# Side-chain changes in a nanobody against a glutaredoxin domain-containing protein

The target is a bacterial glutaredoxin domain-containing protein.

Target sequence: MIKLKIYGSKNCKVCEKIKKSLENLKRKDVEYKEIENLSKEDLKELKEILKEKKEAELPLVVEGDQVCELITSEDVILAKCGNKIRVIYEKDYNEAIEVLRFFLK

Starting nanobody, numbered sequentially rather than by an antibody scheme: QVQLVESGGGLVQAEGSLRLSCLVSGDVEDVRSIGWYRQAPGKQREFVARIFLDVLKSYADSVRGRFTISKDNSKKTLYLQMGSLQPEDTAVYYCRLEAKRVYWGQGTQVTVSS

In silico complex, binder last:
Amino acid sequence: MIKLKIYGSKNCKVCEKIKKSLENLKRKDVEYKEIENLSKEDLKELKEILKEKKEAELPLVVEGDQVCELITSEDVILAKCGNKIRVIYEKDYNEAIEVLRFFLK
Amino acid sequence: QVQLVESGGGLVQAEGSLRLSCLVSGDVEDVRSIGWYRQAPGKQREFVARIFLDVLKSYADSVRGRFTISKDNSKKTLYLQMGSLQPEDTAVYYCRLEAKRVYWGQGTQVTVSS
């Protein structure tokens, strides 16, 4: 089972949309964590993930220790983790395909 | 002893730009975040931008795309580049550092005229 971690913040509108979408889907393969409420263990893990990064923005999507690129539209949330695309949320299958085609060119 | 000293505020016309600086003096262990907050007259202090764990930037929706937070660790200085300024951005801007304790600077006034 592939497990994604998404770090967000209460001060981030995009993060709140992702949080609400995930609560509705009850996905076991995706975890959402707020930086305001991280445990000591979560902080250590996040520091290691960010060790080689110069900068990044929230929301931060991670698979293992790899930072993924987040792709969002009104009804679609995708993560590109290296060469693999992960669908986090889709309301409409055809819209997700159109977003994917646009991103890949 | 840890001190935060803001500078770079002033009077600017709408659509103008300013760069704020926050100098961190002293040594602070286990810094979780450093960022900017602001307080307009008669309003509560509100979040503007923050760098969490030296790397993760976040912005209030009202400033996203117009403001850029950055830091220079060699100079122990946090920056806020403010562009496309509007009268609604008029406020006292405060630097905040969160570690085991929370530290605030004295604030610097930014006034945007129409």
């Amino acid at each position: 089972m592939i497990k994604l971690k998404i770090y967000g913040s209460k001060n981030c509108k995009v993060c709140e949309k992702i949080k609400k979408s995930l609560e509705n889907l009850k996905r076991k393969d995706v975890e959402y964590k707020e930086i305001e409420n991280l445990s000591k263990e979560d902080l250590k893990e996040l520091k290691e993930i960010l060790k080689e990064k110069k900068e990044a923005e929230l929301p931060l999507v991670v698979e293992g220790d790899q930072v993924c690129e987040l792709i969002t539209s009104e009804d679609v949330i995708l993560a590109k983790c290296g060469n693999k695309i992960r669908v986090i949320y889709e309301k409409d299958y055809n819209e997700a395909i159109e977003v994917l085609r646009f991103f890949l060119k | 002893q840890v001190q935060l000293v803001e500078s770079g505020g002033g009077l600017v016309q709408a659509e103008g730009s300013l760069r704020l600086s926050c100098l961190v003096s002293g040594d602070v262990e286990d810094v979780r975040s450093i960022g900017w907050y602001r307080q307009a007259p008669g309003k509560q202090r509100e979040f503007v931008a923050r760098i969490f764990l030296d790397v993760l930037k976040s912005y209030a929706d009202s400033v996203r795309g117009r403001f850029t937070i950055s830091k220079d660790n060699s100079k122990k200085t946090l920056y806020l580049q403010m562009g496309s300024l509007q009268p609604e951005d008029t406020a006292v801007y405060y630097c905040r550092l969160e570690a085991k304790r929370v530290y605030w600077g004295q604030g610097t006034q930014v006034t945007v005229s129409s």

All structures and binding effects here are computed predictions, and none is a measurement.

## Arg32→Leu

Arg32, in the binder's CDR1, only grazes target Ile35, Leu38 and Leu43. If Arg32→Leu is made, the binder is predicted to bind about equally well, so the starting design remains the running best.

The leucine rests against target Leu43, while binder Lys57 stops packing against target Glu55. A small hydrophobic gain may be offset by that loss.

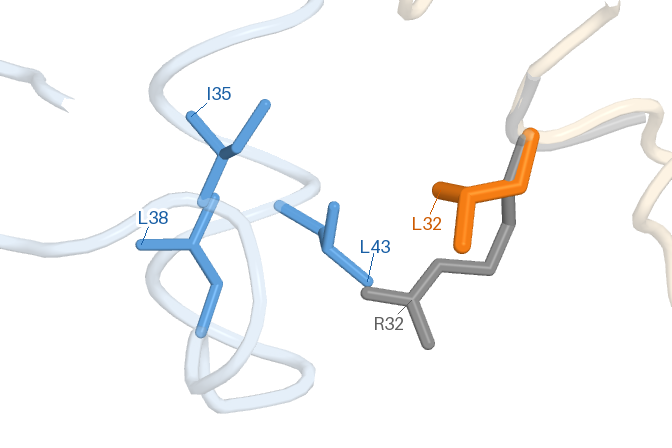
Arg32→Leu beside target Ile35, Leu38 and Leu43, with the old side chain gray, the new one orange and target residues blue. Only one of the repeated predictions is pictured each time, with dashes for its possible hydrogen bonds; the description keeps to bonds found in a majority of the models.

## Arg32→Phe and Val55→Thr

Arg32 changes again, now alongside Val55 in CDR2. The valine contacts target Leu50, Lys53, Glu55 and Ala56, and shares a backbone hydrogen bond with Ala56. This variant is likely to bind about as well as the running best, and neither change is kept.

Phe32 reaches target Ile35 and Leu43, but binder Phe52 trades target Leu38, Leu43 and Leu46 for Leu58, so packing seems merely redistributed. Threonine, close to valine in shape, preserves most of its contacts.

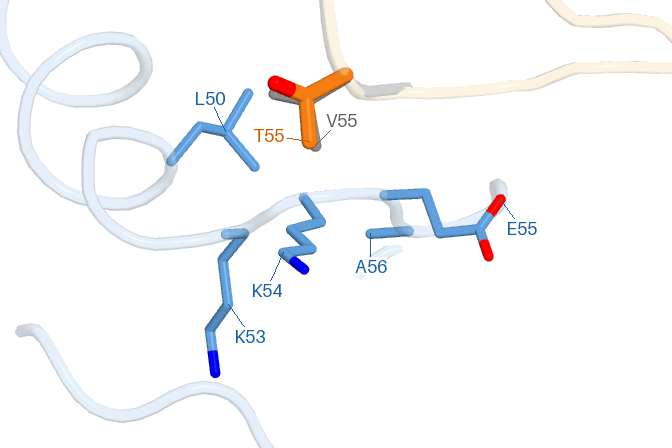
Val55→Thr among target Leu50, Lys53, Lys54, Glu55 and Ala56.

## Phe52→Leu

Phe52 in CDR2 sits on a hydrophobic patch made of target Ile35, Leu38, Leu43 and Leu46. Compared with the running best, Phe52→Leu is predicted to reduce affinity, so phenylalanine stays.

The variant cannot be placed reliably on the target. Leucine is hydrophobic too, which suggests that this patch needs the reach or flat face of a ring.

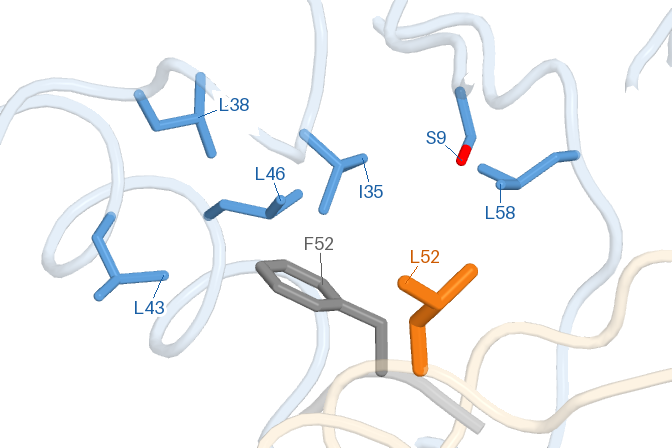
Phe52→Leu with target Ile35, Leu38, Leu43, Leu46 and Leu58.

## Arg32→Trp and Val55→Leu

These changes replace the loosely engaged Arg32 and the valine lying against target Leu50 and the Lys53 to Ala56 loop. The predicted result is a large loss of affinity, and both are dropped.

No trustworthy complex emerges. Leucine may be too long for the valine's space, or tryptophan too bulky at position 32, but the two effects cannot be separated.

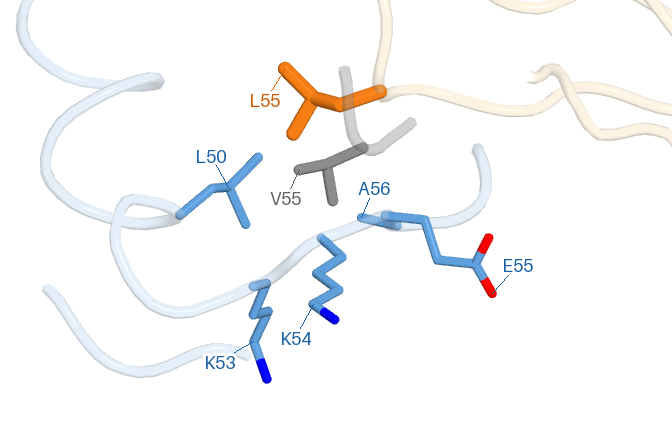
Val55→Leu near target Leu50 and Lys53 through Ala56.

## Val55→Asn and Lys100→Gly

Val55 meets the target loop through packing and a backbone hydrogen bond, whereas Lys100 in CDR3 has no lasting target contact. With Val55→Asn and Lys100→Gly, the binder is expected to bind better, and both enter the running best.

Asn55 keeps the bond to target Ala56 and the packing against Glu55, and adds hydrogen bonds to the backbone of target Leu50 and Lys53. Binder Tyr59 also picks up target Glu57, while Gly100 stays out of the interface. A compact amide satisfying exposed backbone groups is a plausible explanation, though the glycine could contribute indirectly.

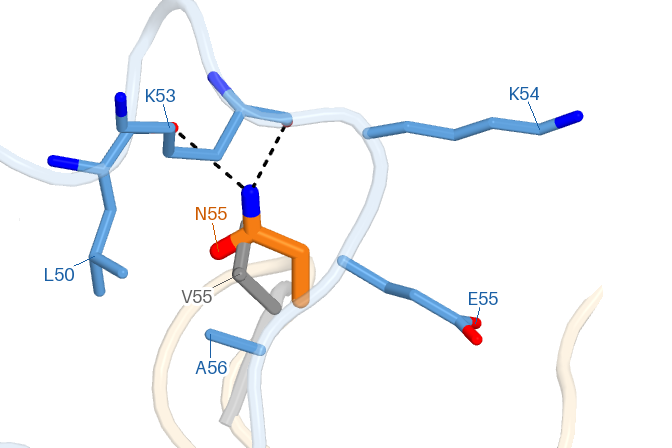
Val55→Asn against target Leu50, Lys53, Lys54, Glu55 and Ala56.

## Arg50→Asn and Leu56→Arg

In CDR2, Arg50 hydrogen-bonds to target Ser9 and forms a salt bridge with Glu36. Binder Leu56 nestles among target Leu50, Ala56, Glu57, Leu58 and Leu60. The double variant is likely to bind far less avidly than the running best and is discarded.

There is no dependable structure to inspect. Pushing a charge into Leu56's largely hydrophobic pocket is the likelier problem, although this pair does not isolate it.

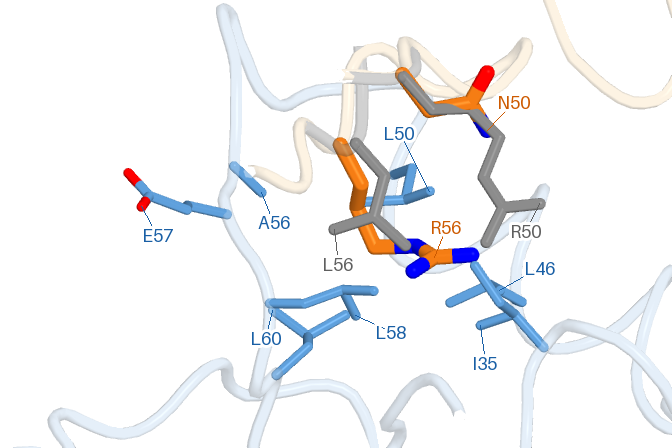
Leu56→Arg and Arg50→Asn laid onto the earlier design's pose, with target Ile35, Leu46, Leu50, Leu58 and Leu60.

## Phe52→Tyr and Tyr59→His

Phe52 covers the hydrophobic patch around target Ile35, and Tyr59, further along CDR2, leans on target Glu57. Together, Phe52→Tyr and Tyr59→His are predicted to reduce affinity, leaving the running best unchanged.

Tyr52 hydrogen-bonds to target Ser9 and Glu36 and touches Ile35 and Leu58, but leaves Leu38, Leu43 and Leu46. His59 bonds to target Glu57, and binder Arg32 to the backbone of target Leu38. Meanwhile, binder Arg50 loses target Ser9, and Asn55 loses target Glu55. The new hydrogen bonds may not repay the lost contacts and the cost of stripping water from polar groups.

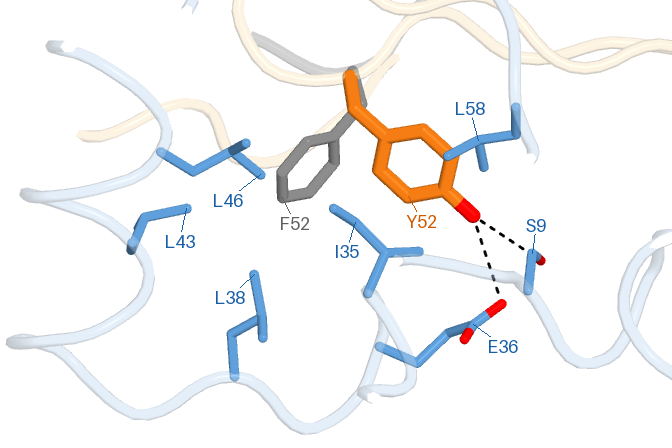
Phe52→Tyr with target Ser9, Ile35, Glu36 and the nearby leucines.

## Asn55→His

Asn55 hydrogen-bonds to the backbone of target Leu50, Lys53 and Ala56 and touches Glu55. For Asn55→His, the prediction is a large affinity loss, so asparagine is retained.

Histidine keeps the bonds to target Lys53 and Ala56, but only packs against Leu50 and no longer touches Glu55. Binder Leu56 also loses target Leu50. The ring probably fits this site poorly and disturbs its neighbor.

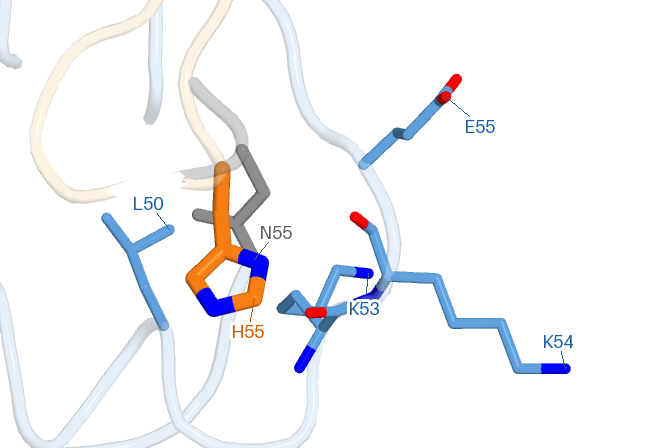
Asn55→His beside target Leu50, Lys53, Lys54 and Glu55.

## Ser58→Leu

Ser58 in the binder's CDR2 contacts target Leu58. If it becomes leucine, the binder is expected to bind about equally well, and the change is not carried forward.

The longer side chain adds target Asn11 and Cys12. However, binder Arg50 switches its hydrogen bond from target Ser9 to Asn11, and Phe52 exchanges target Leu38 and Leu43 for Leu58. These shifts may cancel the extra packing.

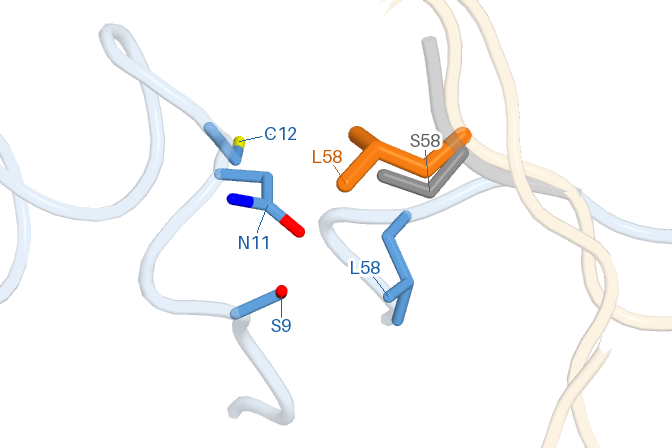
Ser58→Leu with target Ser9, Asn11, Cys12 and Leu58.

## Phe52→Trp

Phe52 still lies against target Ile35, Leu38, Leu43 and Leu46. The Phe52→Trp variant is likely to bind about as well as the running best, which keeps phenylalanine.

Tryptophan contacts target Ile35 and Glu36, and binder Asn55 slips off target Glu55. Taken with the leucine result, this suggests that a broad aromatic face matters more than exactly which residues it covers.

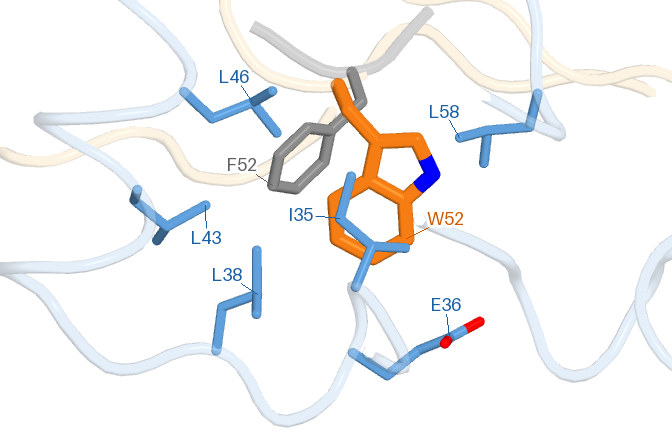
Phe52→Trp near target Ile35, Glu36, Leu38, Leu43, Leu46 and Leu58.

## Arg50→Ile

Binder Arg50 makes a hydrogen bond to target Ser9 and a salt bridge to Glu36. Compared with the running best, Arg50→Ile is predicted to enhance affinity, and it is carried forward.

Isoleucine has no persistent target contact, so the benefit looks indirect. Binder Arg32 gains a hydrogen bond to the backbone of target Ile35, and Phe52 moves from target Leu38, Leu43 and Leu46 to Ser9 and Leu58. Removing a long, charged side chain may let its neighbors settle. A salt bridge does not always repay the cost of desolvating its partners.

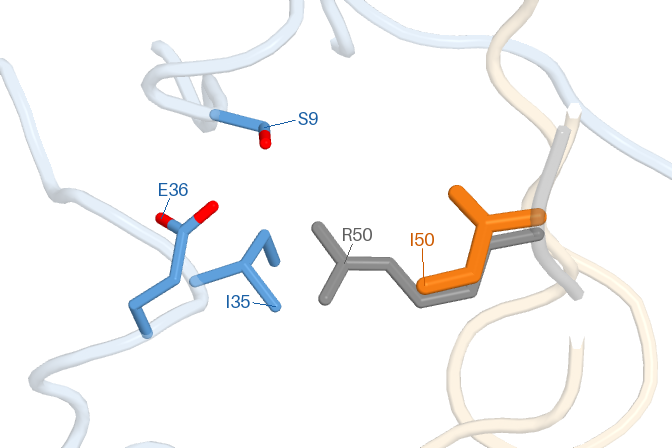
Arg50→Ile with target Ser9, Ile35 and Glu36.

## Ser58→Asn

The binder's Ser58 touches only target Leu58. Ser58→Asn gives a predicted affinity gain and joins the running best.

Asparagine retains that contact, packs against target Cys12 and hydrogen-bonds to the backbone of Asn11. Leucine reaches the same loop without benefit in the earlier Arg50 background, so the hydrogen bond is plausibly what counts.

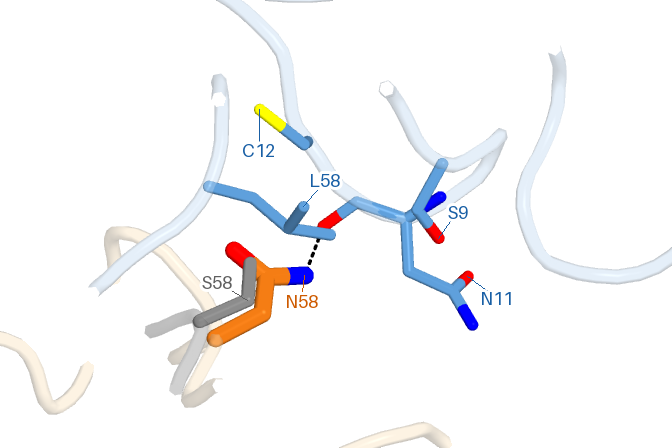
Ser58→Asn beside target Ser9, Asn11, Cys12 and Leu58.

## Arg32→Lys and Asn58→Leu

By now, binder Arg32 bonds to the backbone of target Ile35, Glu36 and Leu38 and rests on Leu43, while Asn58 engages target Asn11, Cys12 and Leu58. If Arg32→Lys and Asn58→Leu are made, the binder is predicted to bind worse, so neither is kept.

The binder adopts a different pose. Lys32 holds only the backbone of target Leu38, and the new leucine contacts target Ala56 and Leu58. Lysine lacks arginine's spread of hydrogen-bond donors and leucine's side chain has none, so either change could be responsible.

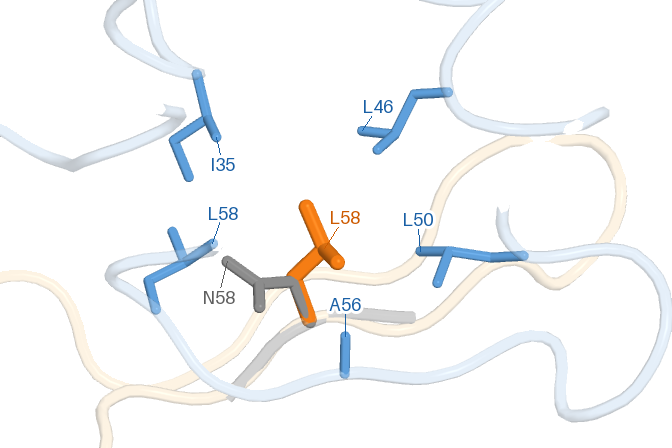
Asn58→Leu, with the old binder laid onto the new pose, near target Ile35, Leu46, Leu50, Ala56 and Leu58.

## Asn55→Trp

Asn55 ties the binder to the backbone of target Leu50, Lys53 and Ala56. The Asn55→Trp variant is likely to bind much less avidly than the running best and is set aside.

Tryptophan keeps the main-chain bond to target Ala56 and lies against Leu50 and Lys54, while binder Leu53 gains target Leu43. The hydrogen bonds to target Leu50 and Lys53 are gone. As with histidine, a bulky ring seems a poor substitute for a compact side chain.

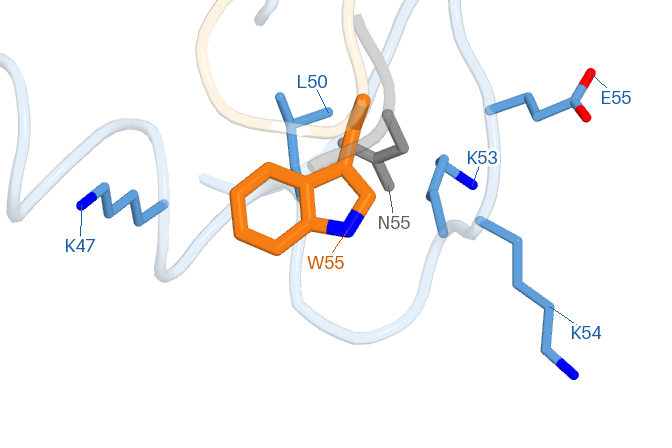
Asn55→Trp among target Lys47, Leu50, Lys53, Lys54 and Glu55.

## Tyr59→Phe

Binder Tyr59 lies against target Glu57. Tyr59→Phe is predicted to roughly preserve the affinity of the running best, and tyrosine stays.

Phenylalanine makes the same contact, which suggests that the hydroxyl contributes little.

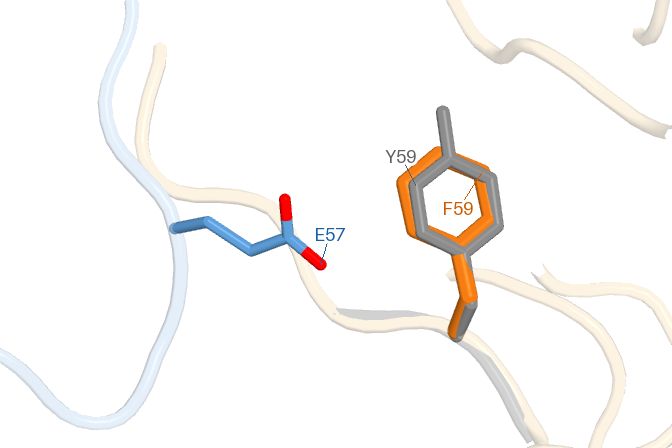
Tyr59→Phe next to target Glu57.

## Leu56→Gly

Binder Leu56 contacts target Leu50, Ala56, Glu57, Leu58 and Leu60. Leu56→Gly brings a large predicted loss of affinity and is not adopted.

No reliable binding mode is found. Glycine presumably empties the pocket and loosens CDR2. Like the variant containing arginine here, it points to Leu56 as a hydrophobic anchor.

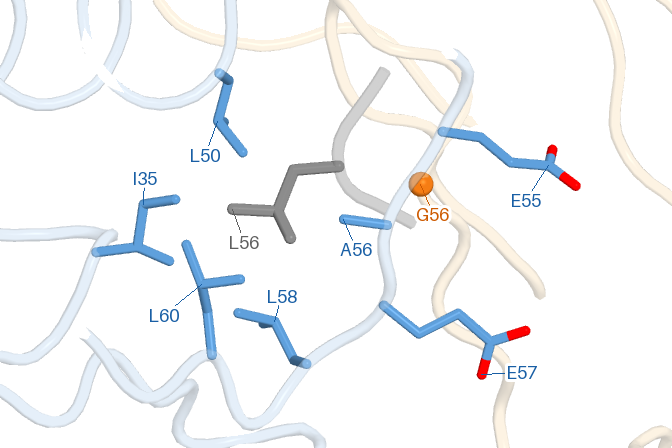
Leu56→Gly laid onto the earlier design's pose, with target Leu50, Ala56, Glu57, Leu58 and Leu60.

## What this target wants from a binder

The best design overall carries Arg50→Ile, Val55→Asn, Ser58→Asn and Lys100→Gly. It is predicted to bind far better than the start, with a confidently modelled interface.

Final sequence: QVQLVESGGGLVQAEGSLRLSCLVSGDVEDVRSIGWYRQAPGKQREFVAIIFLDNLKNYADSVRGRFTISKDNSKKTLYLQMGSLQPEDTAVYYCRLEAGRVYWGQGTQVTVSS

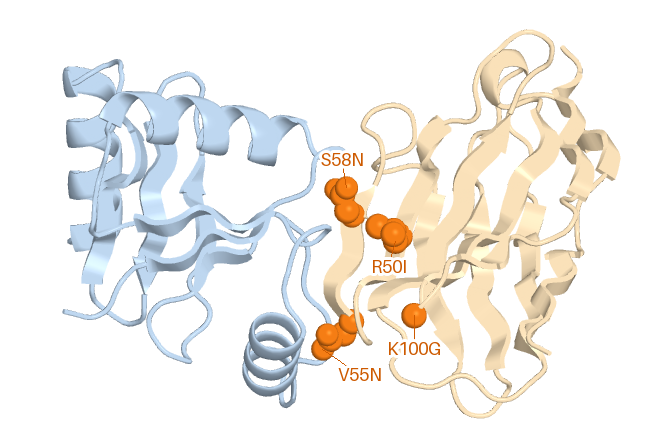
The whole final complex, with the target pale blue, the binder pale orange and the side chains that differ from the start as orange spheres.

The predictions favor an interface carried by CDR2. Binder residues 55 and 57 pair their backbone with that of target Ala56 and Leu58, and Leu56 fills the hydrophobic pocket alongside. Binder Leu53 covers target Leu46 and Lys47, while Lys57 and framework Arg64 form salt bridges with target Glu55 and Glu57, respectively. Those side chains remain untested by substitution.

Around this core, the predictions favor side chains that hydrogen-bond to the target's backbone: asparagine at binder positions 55 and 58 and, in the final setting, arginine at 32. Position 52 does best with phenylalanine or tryptophan, position 59 accepts tyrosine or phenylalanine, and position 50 prefers isoleucine to the salt-bridging arginine.

They argue against bulky side chains at binder position 55, against shrinking Phe52 to leucine, and against replacing Leu56 with glycine or, probably, a charged residue.